Designing a minibinder against ribosomal protein eL31

An exposed beta sheet poses an awkward chemical problem. Its small nonpolar side chains offer little surface to bury, charged residues sit among them, and the backbone along its edge is already hydrogen bonded to water. That is the kind of site in play here, on large ribosomal subunit protein eL31 from the TACK group of archaea.

The target sequence is: MSAERVEAFRFRIGRLVRAKYPHKKRAARTVKLIREFVKRRIKLPEDAEIVVHPTLNEFIWSRGAKNPPRTVDVVVKVFKRKEKVRVDEREEEVERLRAVIYLAE

The starting design, a helical minibinder of 80 residues, is: QKLSPEEKERYRKLVRALIIMLAYSESPEEDAKQINAPRLQRSPGFFELIEEIVKVIKETKDKKEKIKKAIEVLEKYLNQ

Co-folded model of the target and the binder:
């Protein structure tokens, strides 16, 4: 599946994460916030699927739950994906946008 | 044409992310055409660098080797 868009971003979120979340939740919340920021920056439709690539997730968690990176650079690939949606006993294919977020480290 | 140490480090980080994205791609040549990274694109030879990275990725089967060899291309570019 070829990309429709490939963009790069820098997110400076360490202060926000430390201000809002307890120590044990900081890495998990960092992952969640990056997905939300990408959705907003790219203006993805509400039904778009946003996936954090394993390399980015491993980086965010690399120092444990309490000490995620304060600044994260990423590359985002946006592409169309066919998904099978069940309507009762029938399967239908729809195209939805999917975004995958890769680590820039 | 000359990058400061800080600009080189940022350039390295962003291109490494592009390398990872391309290494996991089923269509790296097509994905490379969609790159919209103006600050990187202003650097002389950016598109030639990406073309070499795509070539190395297409010629290599193993993902870890794709990434390793593509990073070597990037480092050669940065040291010129």

Every structure and every effect on binding described here comes from a model's prediction and assessment of the interface, and none is measured.

At the start, the binder's first helix lies across the sheet, with Ala17 against target Val75 and Ala104, Met21 against target Val6, Lys77 and Tyr102, and Tyr24 against target His53. The second helix and the loop after it follow the target's first strand, where binder Gln34 and Asn36 make backbone hydrogen bonds with target Val6. A script chooses the swaps, and each step applies them to the best design so far.

Step 1 puts phenylalanine in place of Leu14, proline in place of Ala17 and threonine in place of Ser27. Together they make predicted binding far weaker. The model cannot place this variant reliably, so there are no new contacts to read. Leu14 and Ser27 only graze the target, whereas Ala17 rests on it from within a helix. Proline lacks the amide hydrogen a helix needs, making it the likeliest culprit, though it is not tested alone.

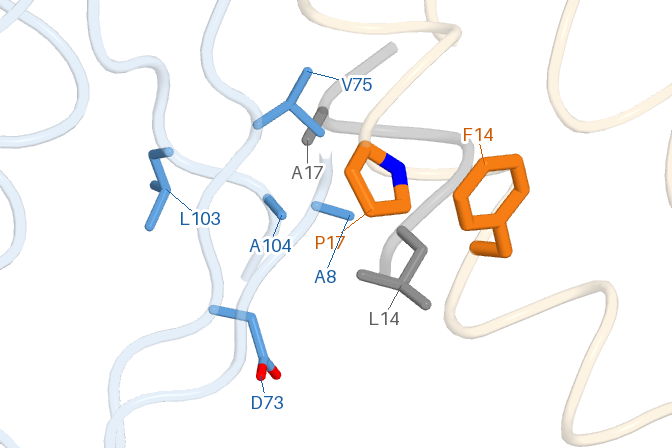
Proline in place of Ala17 and phenylalanine in place of Leu14 near target Val75 and Ala104, with old side chains gray, new ones orange and target residues blue. Each close-up shows one of several predicted models, with close polar atoms joined by dashes; some don't hold up in repeat predictions, and the text doesn't count them.

Step 2 tries serine in place of Asp31 and lysine in place of Asn36. Per the model, binding falls relative to the starting design, and no dependable pose emerges. Asp31, in the second helix, forms a salt bridge with target Lys77 and a hydrogen bond to the backbone of target Ala3. Removing that negative charge while adding a positive one nearby may suit this stretch poorly.

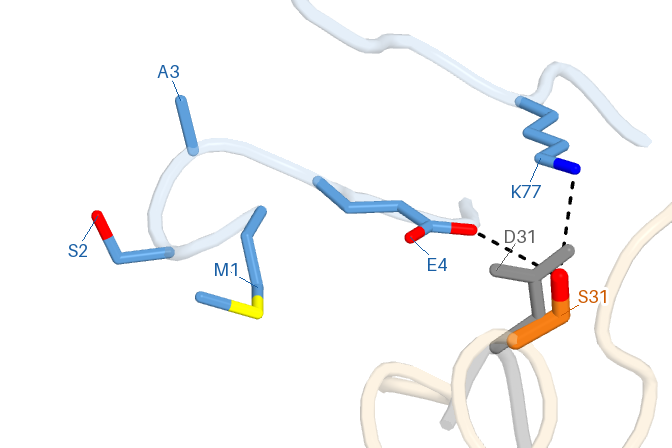
Serine in place of Asp31, near target Ala3 and Lys77.

Step 3 brings lysine in place of Arg16, proline in place of Glu26 and asparagine in place of Gln34. The change seems to hurt predicted binding. Beforehand, Arg16 only brushes target Glu105, Glu26 hydrogen bonds to the backbone of target Met1, and Gln34 lies along target Ala3, Glu4 and Arg5. Proline could reshape its loop and asparagine has less reach, but the new pose is too uncertain to tell.

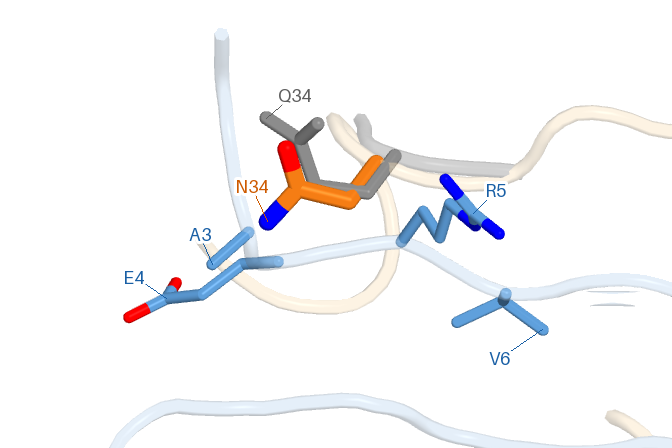
Asparagine in place of Gln34, beside target Ala3 through Val6.

Step 4 uses leucine in place of Ala17, methionine in place of Ser27 and arginine in place of Asp31. The set is computed to be strongly unfavorable for binding, with no trustworthy placement on the target. Leucine may crowd the spot where alanine meets the sheet, and arginine would bring a like charge toward target Lys77.

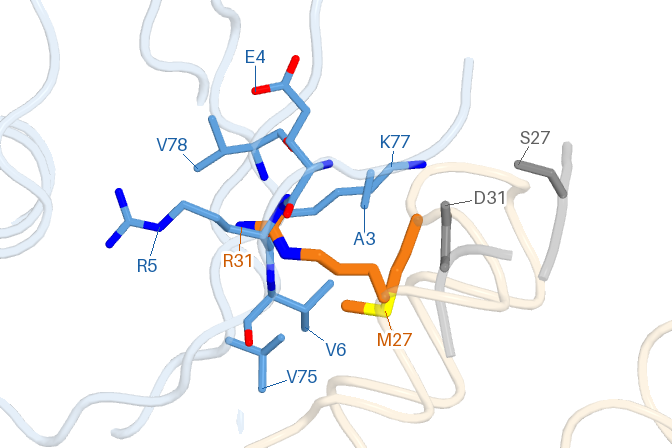
Arginine in place of Asp31 and methionine in place of Ser27, overlaid on the earlier pose near target Ala3 and Lys77.

Step 5 pairs lysine in place of Arg16 with tryptophan in place of Ile35. This makes modelled binding weaker. Ile35 sits in the loop after the second helix and leans on target Val6. A bulky indole might not fit so close to the paired backbones, although the model settles on no clear arrangement that would confirm it.

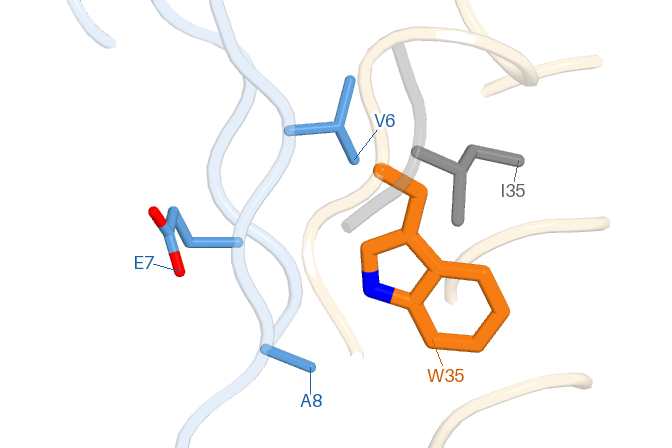
Tryptophan in place of Ile35, near target Val6, Glu7 and Ala8.

Step 6, still from the starting design, puts phenylalanine in place of Tyr11, lysine in place of Arg16 and glutamine in place of Ser43. Per the model, binding moves sharply upward, and all three swaps are carried forward. Direct contacts do not explain it: positions 11 and 43 have no lasting contact with the target, and Lys16 only skims target Ala104 and Glu105. The first helix may settle differently, since binder Leu14 gains target Asp73, Ala17 trades target Ala104 for Leu103, and binder Lys13 leaves target Glu105. No single swap can take the credit.

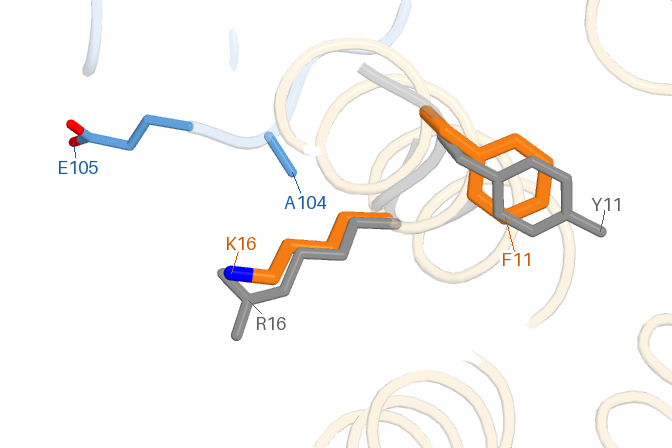
Lysine in place of Arg16 and phenylalanine in place of Tyr11, with target Ala104 and Glu105.

Step 7 tries glutamine in place of Tyr24 and methionine in place of Ile35. In the prediction, the change seems to hurt badly. Gln24 hydrogen bonds to target His53 but gives up the ring's packing there, and Met35 hardly reaches target Val6. The first helix also loses its newly gained contacts. A flexible methionine may hold the strand less well than a compact, branched isoleucine.

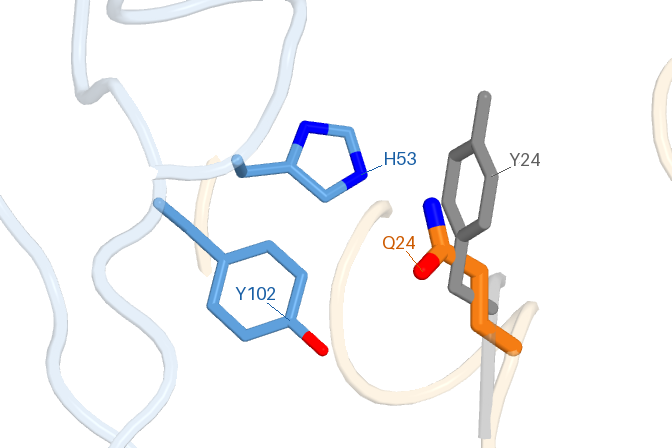
Glutamine in place of Tyr24, near target His53 and Tyr102.

Step 8 introduces glutamate in place of Tyr24 and isoleucine in place of Ala37. The pair is predicted to be favorable for binding and joins the best design so far. Glu24 both lies against target His53 and hydrogen bonds to it, a natural match of carboxylate and imidazole. In the loop, Ala37 scarcely meets target Ala8, while Ile37 covers target Glu7 and Ala8. Binder Lys13 also gains a salt bridge with target Glu105. Either swap, or both, could account for the gain.

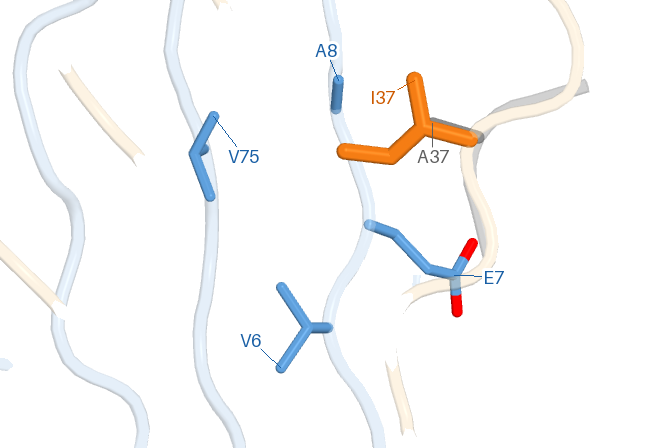
Isoleucine in place of Ala37, near target Glu7, Ala8 and Val75.

Step 9 puts asparagine in place of Glu24 and tyrosine in place of Ile37. These make expected binding much weaker. The shorter Asn24 loses target His53 and only brushes target Tyr102. Tyr37 keeps the isoleucine's partners, adds target Val75 and hydrogen bonds to the backbone of target Glu7. Losing the histidine may outweigh those additions, or the ring may fit less comfortably than its contacts suggest.

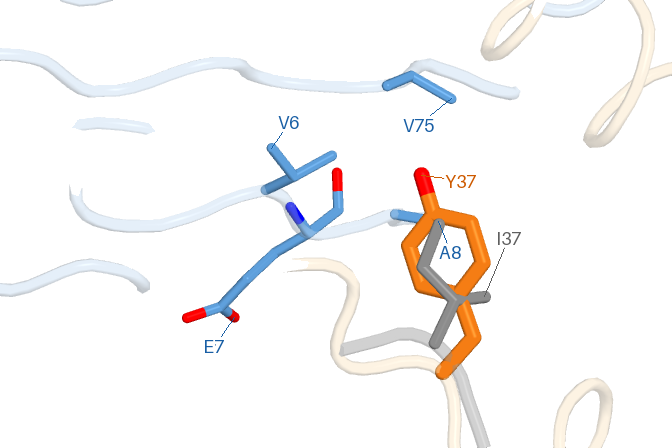
Tyrosine in place of Ile37, near target Glu7, Ala8 and Val75.

Step 10 combines asparagine in place of Gln34, threonine in place of Asn36 and isoleucine in place of Phe47. Per the model, binding moves neither up nor down to speak of, and the swaps are not kept. Asn34 and binder Asp31 let go of target Ala3, and position 47 has no steady contact either way. The backbone bonds to target Val6 survive, which probably explains the tolerance, since they need no particular side chain.

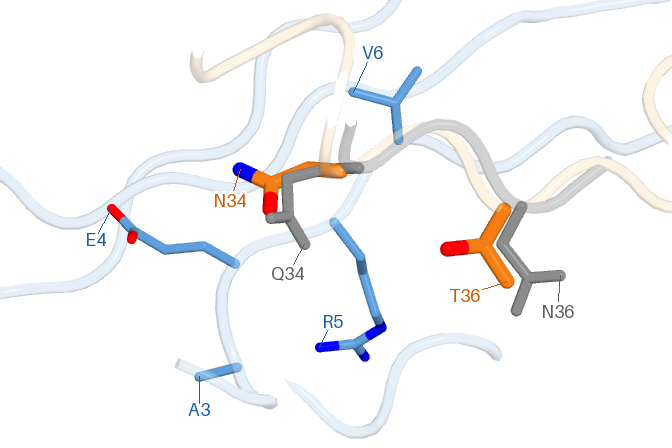
Asparagine in place of Gln34 and threonine in place of Asn36, along target Ala3 through Val6.

Step 11 tries lysine in place of Ala17 and tyrosine in place of Met21. The change seems to do great harm to predicted binding, and the pose becomes uncertain. Both original residues face the sheet, Ala17 at target Val75 and Ala104, and Met21 among target Val6, Lys77 and Tyr102. A long charged chain and a rigid ring could each keep the helix from lying flat.

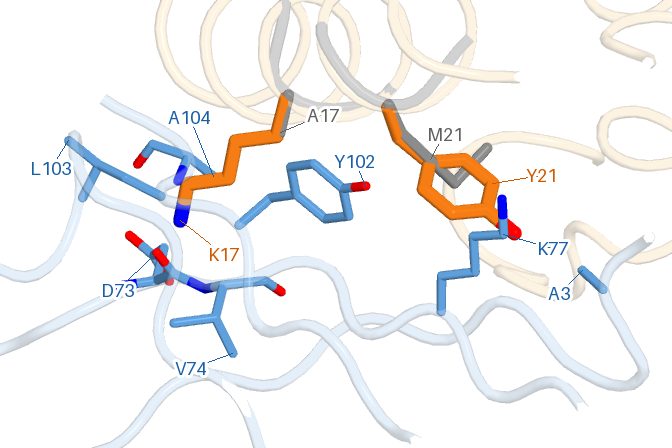
Tyrosine in place of Met21 and lysine in place of Ala17, overlaid on the earlier pose near target Lys77, Tyr102 and Ala104.

Step 12 uses glutamate in place of Arg10, asparagine in place of Gln34 and threonine in place of Asn36. The set is roughly neutral for computed binding and is left behind. Binder Arg10 lies against the target's own Arg10, so reversing its charge looks attractive, but Glu10 makes only faint contact. Lost packing, along with the loss of binder Lys13's salt bridge, may offset any relief from repulsion. Positions 34 and 36 again keep their backbone bonds.

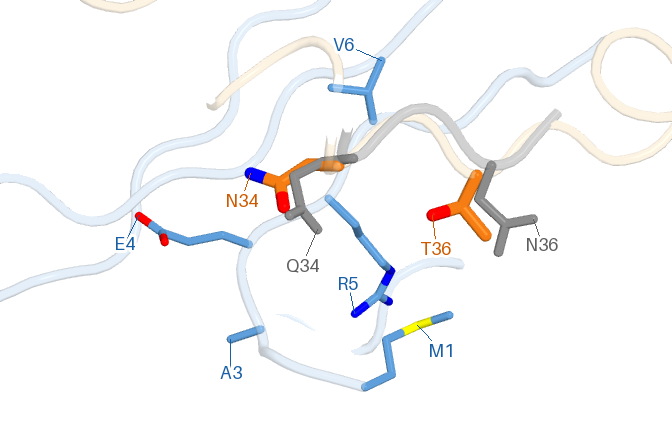
Asparagine in place of Gln34 and threonine in place of Asn36, with target Met1 and Ala3 through Val6.

Step 13 puts tyrosine in place of Asp31 and valine in place of Gln34. This makes predicted binding about the same, so the best design so far stands. Tyr31 gives up the salt bridge and hydrogen bond but spreads over target Met1, Ala3, Val6, Lys77 and Phe79, while binder Ser25 picks up a hydrogen bond to that lysine. These gains plausibly balance the losses. Val34 keeps the glutamine's contacts.

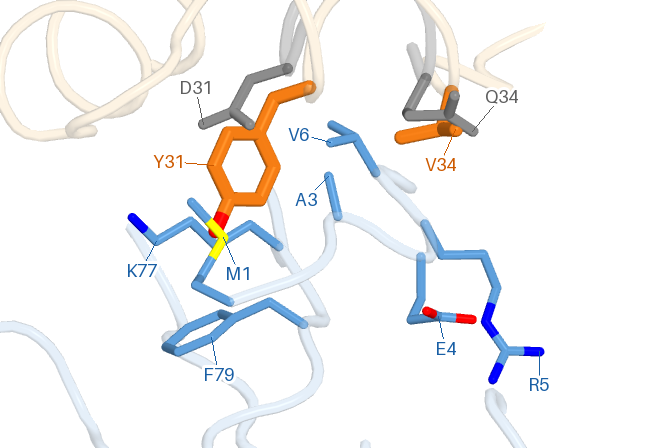
Tyrosine in place of Asp31 and valine in place of Gln34, near target Ala3, Val6, Lys77 and Phe79.

Step 14 brings methionine in place of Arg10 and isoleucine in place of Ala17. Per the model, binding moves downward from the best design so far. Met10 meets target Asp73 instead of target Arg10, and Ile17 adds target Tyr102 and Leu103 to its partners. However, binder Ile20 loses target Tyr102, and binder Lys13 switches its salt bridge from target Glu105 to Asp73. Extra bulk at 17 may displace the helix even as it touches more.

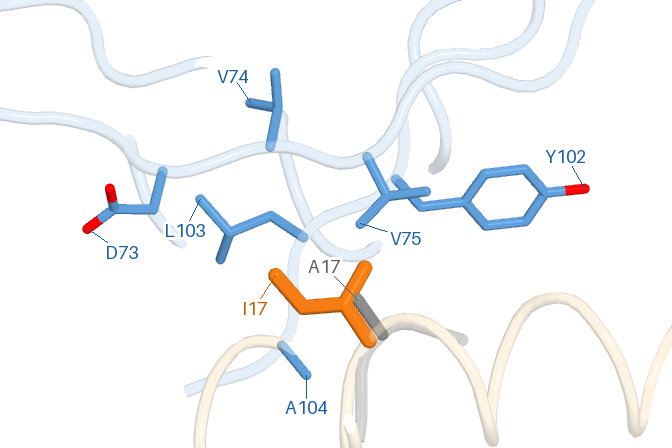
Isoleucine in place of Ala17, near target Val75, Tyr102, Leu103 and Ala104.

Step 15 pairs glutamate in place of Arg10 with phenylalanine in place of Asp31. The combination is predicted to be very unfavorable for binding. Glu10 has no lasting target contact, and Phe31 rests on target Val6 and Lys77 without the aspartate's polar bonds or the tyrosine's broad coverage. Since Glu10 is tolerated in step 12, suspicion falls on phenylalanine, though the accompanying swaps differ.

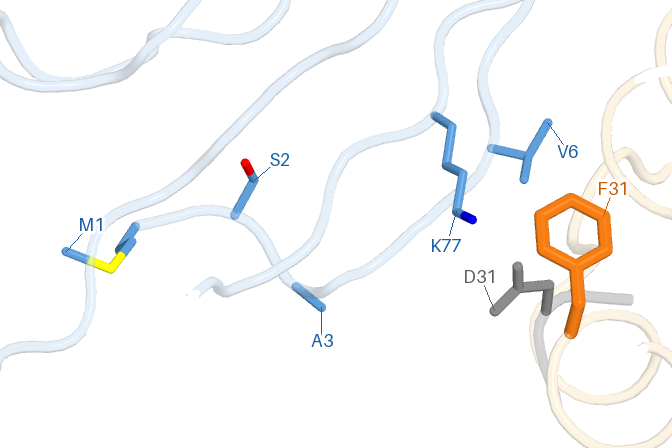
Phenylalanine in place of Asp31, near target Ala3, Val6 and Lys77.

Step 16 tries tryptophan in place of Lys13, serine in place of Met21 and leucine in place of Glu24. They make modelled binding far weaker and leave no reliable pose. On chemical grounds, tryptophan cannot keep the salt bridge to target Glu105, serine is too small to fill the methionine's space, and leucine's side chain cannot hydrogen bond to target His53.

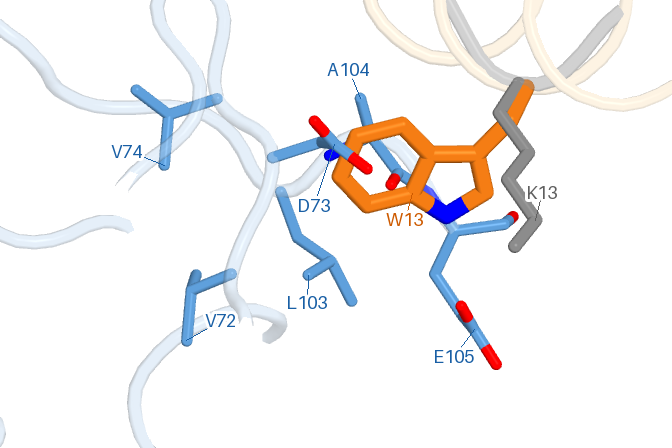
Tryptophan in place of Lys13, overlaid on the earlier pose near target Asp73, Ala104 and Glu105.

The best design overall is the one from step 8, carrying Phe11, Lys16, Glu24, Ile37 and Gln43. It is predicted to bind far better than the start, and the model is confident of its interface.

Its sequence is: QKLSPEEKERFRKLVKALIIMLAESESPEEDAKQINIPRLQRQPGFFELIEEIVKVIKETKDKKEKIKKAIEVLEKYLNQ

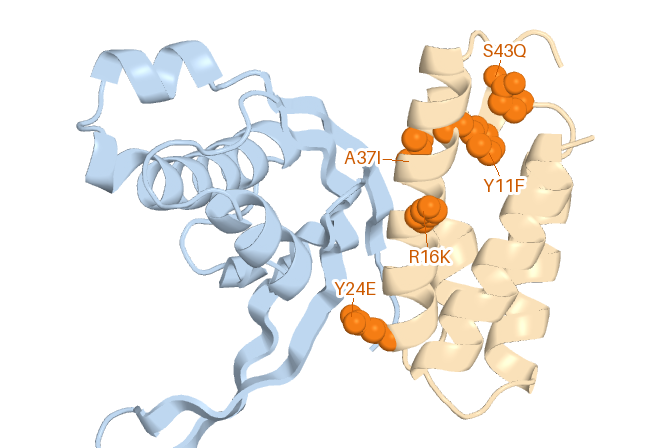
The final complex, with the target pale blue, the binder pale orange and the side chains that differ from the start as orange spheres.

For this target, the predictions favor a helix lying close against the sheet, with a small alanine at binder position 17 over target Val75 and Ala104, and a flexible, nonpolar methionine at 21 among target Val6, Lys77 and Tyr102. Polar partners flank that patch: lysine at 13 for target Glu105, glutamate at 24 for target His53, and aspartate at 31 for target Lys77, where tyrosine also appears workable alongside Val34. Along the target's first strand, they favor backbone pairing from positions 34 and 36, whose side chains can vary somewhat, supported by branched isoleucines at 35 and 37.

The predictions disfavor variants with proline or larger residues at 17, tyrosine or serine at 21, side chains at 24 that cannot hold the histidine closely, serine, arginine or phenylalanine at 31, and tryptophan or methionine at 35. Because the swaps come in groups, each of these preferences is an inference.